# Substitutions in a nanobody against PqqD

A single tryptophan lies in a loop at one edge of the site studied here, on the pyrroloquinoline quinone biosynthesis protein PqqD from the Terrabacteria group. The rest of the site combines helices, a short strand and more loops, mixing hydrophobic and charged side chains. All structures and binding outcomes below were estimated by computation, and none was measured.

The target sequence was: MGWTRSSTPRLARGVRLRWDPGRGRHLLLLPERVVVLNETAGAILELCDGERPVSDVVREMEARYGARGIESDVLEFLERMNEEGWIT

The starting nanobody was: QVQLVESGGGLVQAGGSLRLSCAASGFTFSKRNMHWYRQAPGKEREWVAAILAGDGRTHYADSVKGRFTISRDNAKNTVYLQMNSLKPEDTAVYYCNVLLLSPSYDLNHYWGQGTQVTVSS

Structure prediction before any mutation:
Amino acid sequence: MGWTRSSTPRLARGVRLRWDPGRGRHLLLLPERVVVLNETAGAILELCDGERPVSDVVREMEARYGARGIESDVLEFLERMNEEGWIT
Amino acid sequence: QVQLVESGGGLVQAGGSLRLSCAASGFTFSKRNMHWYRQAPGKEREWVAAILAGDGRTHYADSVKGRFTISRDNAKNTVYLQMNSLKPEDTAVYYCNVLLLSPSYDLNHYWGQGTQVTVSS
Repeated sequence: MGWTRSSTPRLARGVRLRWDPGRGRHLLLLPERVVVLNETAGAILELCDGERPVSDVVREMEARYGARGIESDVLEFLERMNEEGWIT
Repeated sequence: QVQLVESGGGLVQAGGSLRLSCAASGFTFSKRNMHWYRQAPGKEREWVAAILAGDGRTHYADSVKGRFTISRDNAKNTVYLQMNSLKPEDTAVYYCNVLLLSPSYDLNHYWGQGTQVTVSS
């Protein structure tokens, strides 16, 4: 795993995040397809702006849900996005 | 196939204790953070406690800190909530929860059916 609390994830070139008001969901727009994201996945990627460290992404997600102890879940999600080539 | 089954709820007088259990299956239990939430009548579901995989570090909501203890037994795929010094405000349905990444790239909460805790004054 190459991702740490200090990493600053961003969407890869050719990948865009778009809000779809008709579905009430974020869409991840890829060169060859579209992935419909649930609320949690969309919220995480919305925070991936290339400047915000993972630790701040986690803090924001914890605040939104009133919970603690989700850092490794967020890191696992980001690792999967990186494995797909969708974030850097 | 994720299954979480809570048990151990009941009626108890204020100041009393209860121990909740949650039996888990359908995922690699020892590698997952586990959580307890609760929902009182007419209120939103609120987070209560977490226990991390790996180092077993715990976190608690301020309202229960010092009174509740979360623990786990990886050999039994079970998470526990020891509740001491119970107050009527602790009356709620208690839910076990796990957050899992799906093959469809969703990060999903999974819930059990819940177990009722009623604290009488």

Residues are numbered sequentially along each chain, without an antibody numbering scheme. At the outset, the nanobody's CDR3 loop ran across the target from I70 and D73 to N38 and that tryptophan, W86. CDR1 reached the target's G69, S72, D73 and E76, while CDR2 and the framework covered its loop from G66 to G69. Each mutant was made from the current lead, initially this starting design, and compared with it.

1. Y105R replaced a CDR3 tyrosine that lay against the target's R80, M81, E84 and W86 and hydrogen-bonded to E84. In the prediction, it appeared to impair binding severely. The arginine formed a salt bridge with E84, but lost M81 and W86 and brought its positive charge close to R80. The ion pair probably could not repay that repulsion and the lost hydrophobic contact.

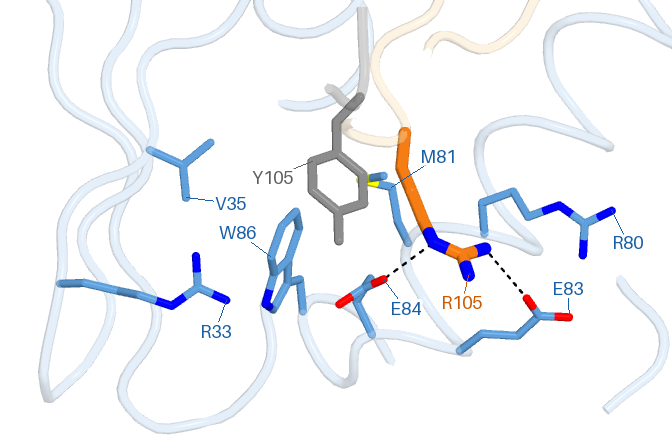
Y105R near the target's R80, M81, E84 and W86, with the old side chain in gray, the new one in orange and target residues in blue. Throughout, dashed lines are the polar contacts of just the one model drawn; the text counts only contacts that most of the models share.

2. Y105L put a leucine in place of the same tyrosine, beside the target's M81 and W86. In silico, affinity declined relative to the current lead. Leucine still touched R80, M81, E84 and W86, though it could not hydrogen-bond to E84. Its milder penalty suggested that a hydrophobic group suited this patch better than arginine, while falling short of a broad ring.

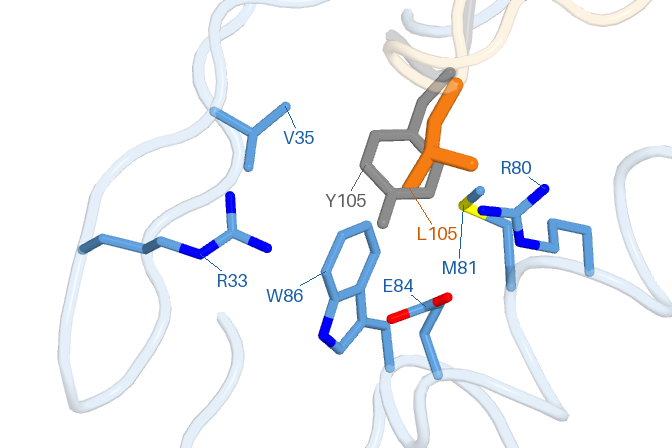
Y105L among the target's R80, M81, E84 and W86.

3. L99K+P103R changed a CDR3 leucine resting on the target's I70 and D73, and a proline that only grazed R80. Were this pair adopted, the target would be expected to be held far more weakly. The mutant could not be placed reliably on the target. A charge next to I70, or another next to R80, might have been responsible, but the two were not separated.

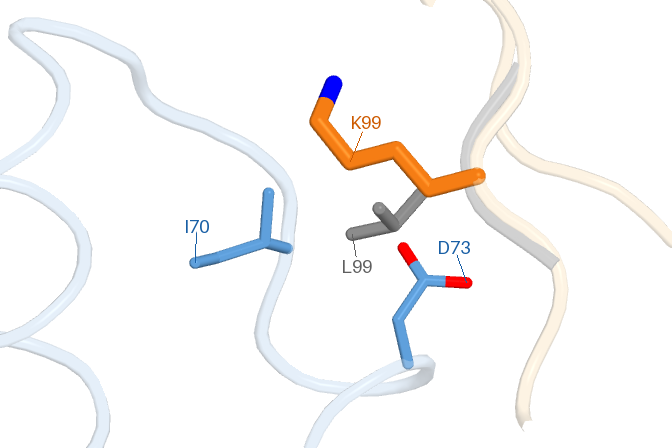
L99K, overlaid on the earlier pose, beside the target's I70 and D73.

4. P103I+Y105P+L107F altered the proline near the target's R80, the tyrosine against M81 and W86, and a CDR3 leucine that touched T40 and hydrogen-bonded through its backbone to N38. The combination appeared to weaken predicted binding greatly, leaving no trustworthy binding geometry. Moving a proline may have reshaped the loop, and the ring at 105 was gone too, so no single cause could be assigned.

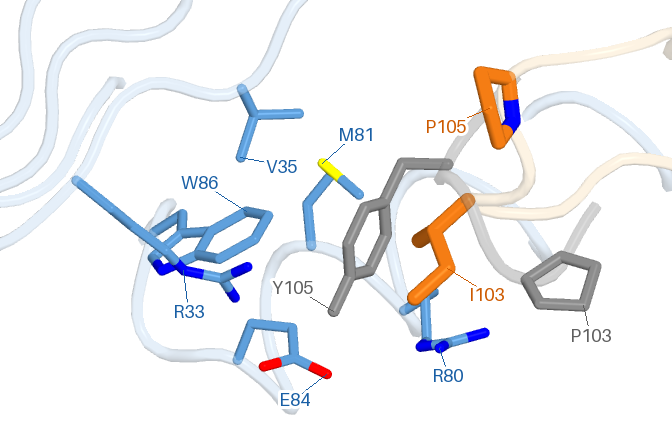
Y105P and P103I, overlaid on the earlier pose, near the target's R80, M81, E84 and W86.

5. D106F replaced a CDR3 aspartate that touched the target's N38 and hydrogen-bonded to its backbone. Computed affinity was on par with the current lead. Phenylalanine gave up the hydrogen bond but reached V35, L37, N38, A41 and M81. Meanwhile the nanobody's Y105 lost M81, W86 and its bond to E84, so the gains and losses may have cancelled.

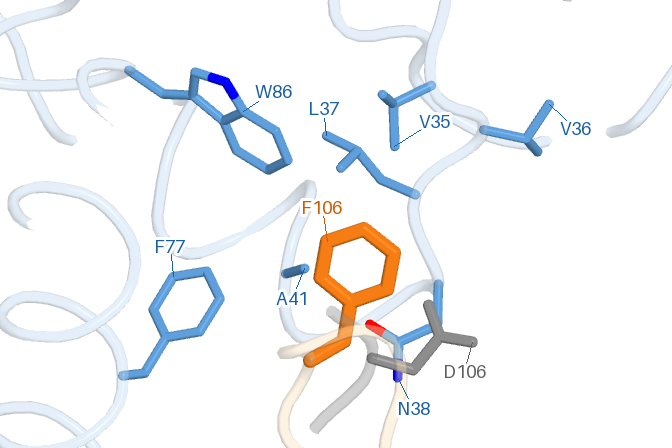
D106F beside the target's V35, L37, N38 and A41.

6. H35D+L107Y changed a CDR1 histidine that skimmed the target's R68, G69 and I70, along with the leucine at N38 and T40. With these adopted, the predicted hold on the target would be much weaker. No dependable complex emerged. Tyrosine may have been too bulky at 107, or aspartate poorly accommodated at the nanobody's position 35.

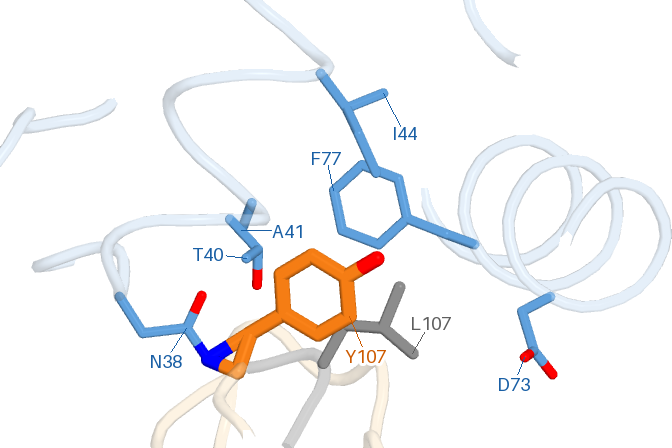
L107Y near the target's N38, T40, A41 and F77.

7. R32K exchanged a CDR1 arginine that formed a salt bridge with the target's E76. It appeared to improve modelled binding, and this mutant became the current lead. Lysine made the same salt bridge, so the contacts did not explain the gain.

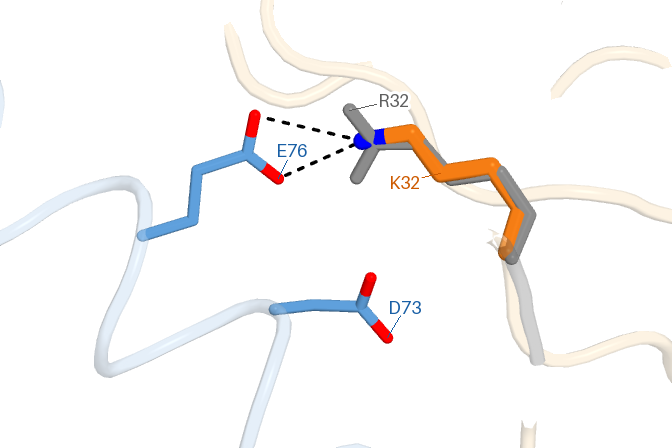
R32K beside the target's D73 and E76.

8. S104G+Y105F changed a CDR3 serine that brushed the target's V35 and V36, and removed the hydroxyl from the tyrosine bonded to E84. In silico, affinity matched the current lead, which stayed in place. Glycine made only glancing contact with R80, while phenylalanine kept R80, M81, E84 and W86 and added V35. At least alongside this glycine, the ring seemed to matter more than its hydroxyl.

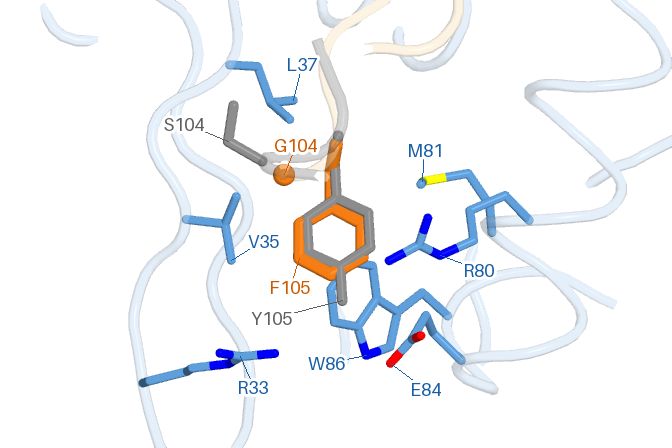
Y105F and S104G near the target's V35, R80, M81, E84 and W86.

9. L101Y+Y105F paired the same hydroxyl removal with a change to the CDR3 leucine lying on the target's E76, F77 and R80. Adopting both would be expected to loosen the hold on the target. Y101 kept F77 and R80 and traded E76 for M81, while F105 touched V35, M81, E84 and W86 but not R80. The two rings may have crowded each other, although neither substitution was tested alone.

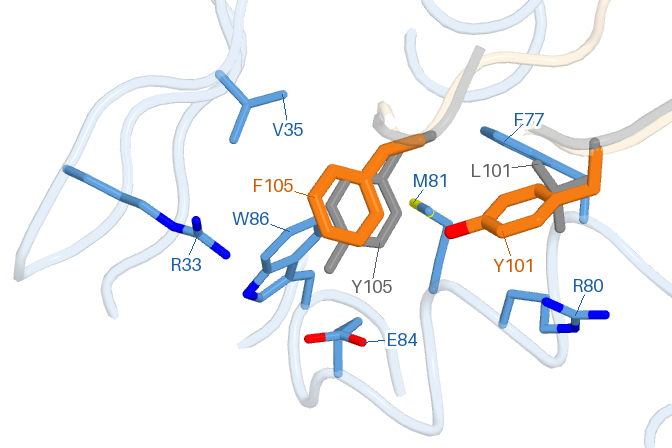
Y105F and L101Y around the target's F77, R80, M81 and W86.

10. L101Q made that leucine, on the target's E76, F77 and R80, polar. The substitution appeared to impair predicted binding. Glutamine retained F77 and R80 but lost E76, and the backbone of the nanobody's S102 and P103 gained hydrogen bonds to R80. Those bonds evidently did not compensate, perhaps because an amide was a poor cover for the hydrophobic F77.

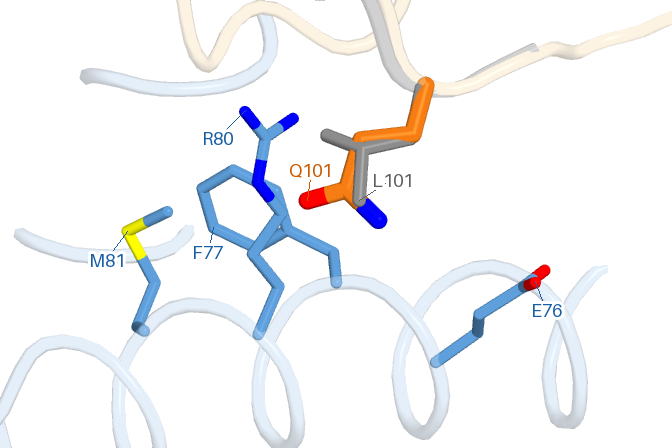
L101Q beside the target's E76, F77 and R80.

11. L101Y+D106Q changed the leucine over the target's F77 and the aspartate bonded to the backbone of N38. Computed affinity improved over the current lead, and both substitutions were carried forward. Y101 lay against F77, R80 and M81, while Q106 touched L37 and N38 and hydrogen-bonded to the backbone of both V36 and N38. The nanobody's Y105 lost R80 and its bond to E84. Unlike aspartate, an amide can donate as well as accept hydrogen bonds, which plausibly suited this exposed backbone, but the credit belonged to the pair.

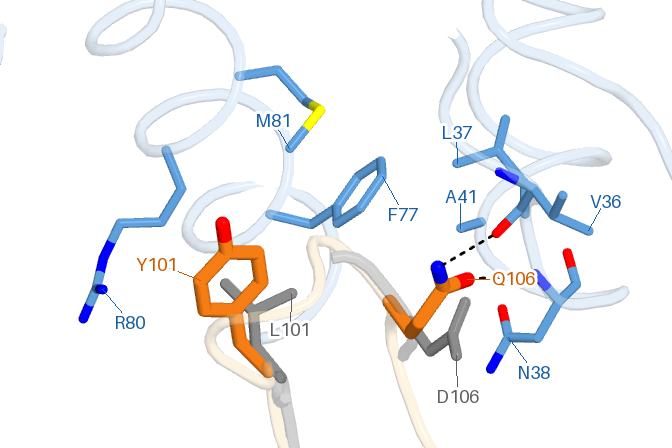
D106Q and L101Y near the target's V36, L37, N38, F77, R80 and M81.

12. Q106N shortened the glutamine that bridged the target's V36 and N38 backbone. Were it adopted, the target would be predicted to be held about equally tightly, so glutamine stayed. Asparagine made the same hydrogen bonds and still touched L37 and N38, suggesting that the amide counted for more than its reach.

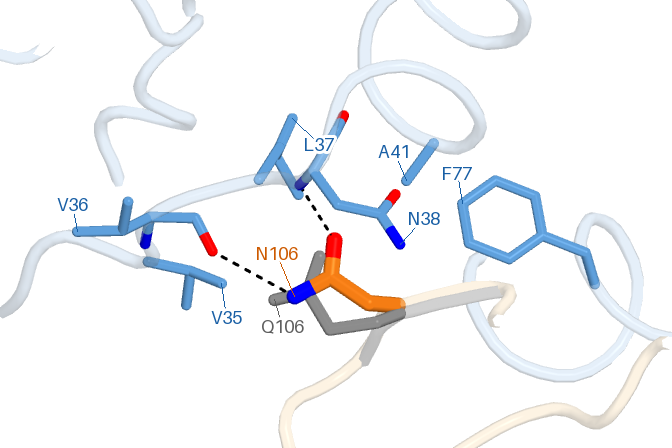
Q106N along the target's V36, L37 and N38.

13. L52R+Q106F replaced a CDR2 leucine resting on the target's G69, together with the glutamine at V36 and N38. The pair appeared to damage predicted binding badly, and the mutant had no convincing placement. Phenylalanine at 106 had been tolerated earlier, which cast suspicion on an arginine near the target's R68. However, Y101 was now present and phenylalanine was replacing a different residue, so the cause remained open.

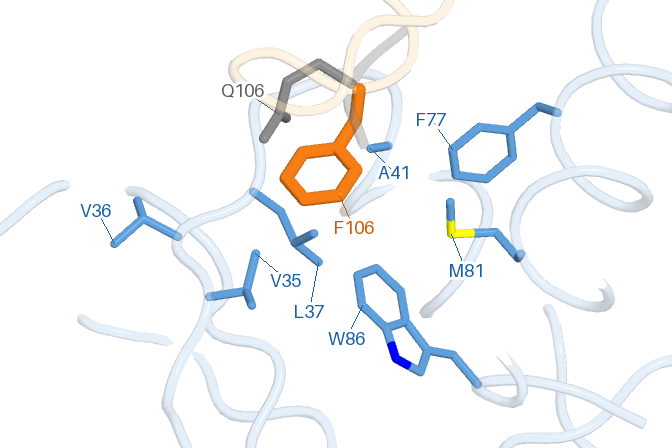
Q106F near the target's V35, V36, L37, A41 and M81.

14. K31R+K32R+S104D changed a CDR1 lysine with no stable target contact, the neighboring lysine paired with the target's E76, and the serine that grazed V35. In silico, affinity rose above the current lead, and this mutant took its place. R31 still made no lasting contact, R32 kept the salt bridge and D104 only brushed V35, but Y105 gained a hydrogen bond to the target's R33. These contacts did not reveal which substitution helped. Since the set undid R32K, neither lysine nor arginine could be called generally preferable at 32.

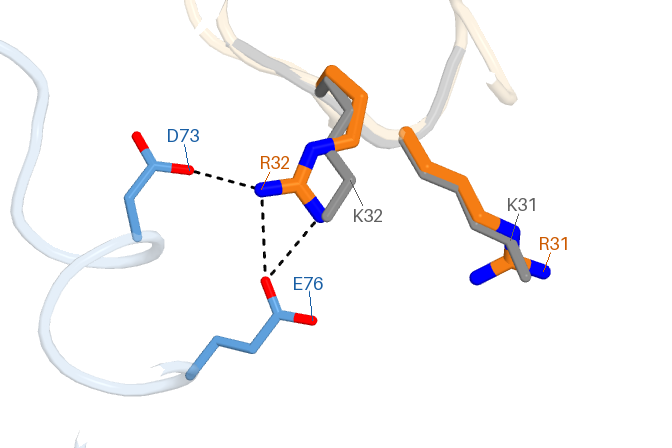
K32R and K31R, with the target's D73 and E76.

15. L99R replaced the leucine against the target's I70 and D73. Adopting it would be expected to weaken the hold on the target greatly. Arginine touched D73 without forming a salt bridge and lost I70. The nanobody's N33 also lost its hydrogen bond to D73, and Y101 slipped off M81. Together with the earlier L99K mutant, this suggested that the spot needed hydrophobic contact, despite the nearby acid.

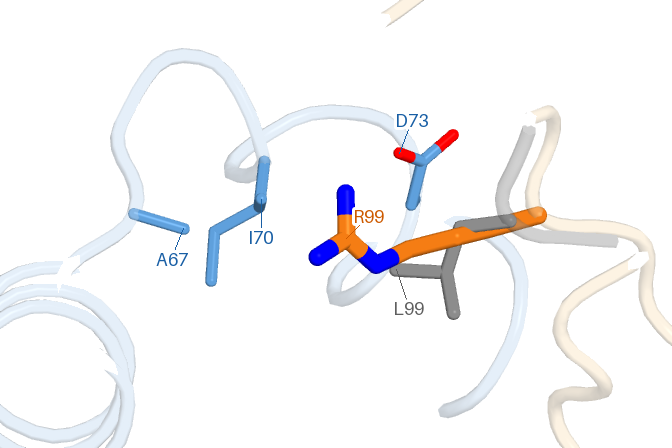
L99R beside the target's A67, I70 and D73.

16. Y105G+L107M removed the tyrosine that touched the target's V35, M81, E84 and W86 and bonded to R33, and changed the leucine at N38, T40 and F77. The pair appeared to impair modelled binding severely. Methionine kept the leucine's contacts and added A41 and D73, but glycine only skimmed the hydrophobic patch, and the nanobody's L99 lost I70. Losing the ring was the likelier cause, given the other results at 105, though it was not isolated here.

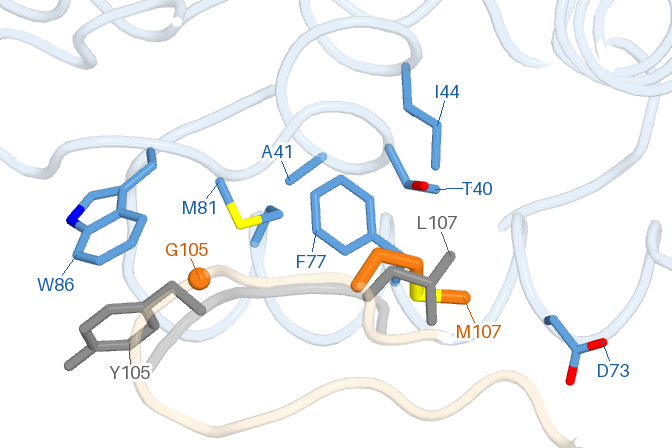
L107M and Y105G near the target's T40, A41, F77, M81 and W86.

The best design overall was mutant 14, which carried K31R+L101Y+S104D+D106Q relative to the start, with arginine restored at 32. Its predicted binding was far better than the starting nanobody's, and its interface was modelled with confidence.

Its sequence was: QVQLVESGGGLVQAGGSLRLSCAASGFTFSRRNMHWYRQAPGKEREWVAAILAGDGRTHYADSVKGRFTISRDNAKNTVYLQMNSLKPEDTAVYYCNVLLYSPDYQLNHYWGQGTQVTVSS

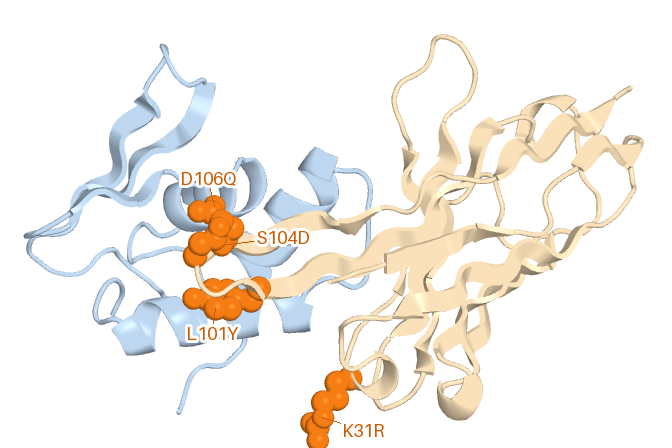
The final complex, with the target in pale blue, the nanobody in pale orange and side chains that differ from the start as orange spheres.

For this target, the predictions favored an interface carried largely by CDR3. They favored an aromatic ring at the nanobody's position 105, over the target's M81 and W86, and leucine at 99, against I70. Position 101 suited leucine over F77, or tyrosine when paired with glutamine at 106. At 106, either glutamine or asparagine could hydrogen-bond to the backbone of the target's V36 and N38. The nanobody's L107 and N108 also held N38, and a positive residue at 32 paired with E76. Its N33, W47, L52 and H59 stayed in place throughout the successive leads, covering the target from G66 to D73.

The predictions argued against a positive charge at 99 or 105, a non-aromatic residue at 105, and glutamine at 101. Aromatic rings at 107 and arginine at 52 or 103 also deserve caution, although they fared poorly only in combinations. A nearby acid on the target was not reason enough to trade hydrophobic contact for a charge.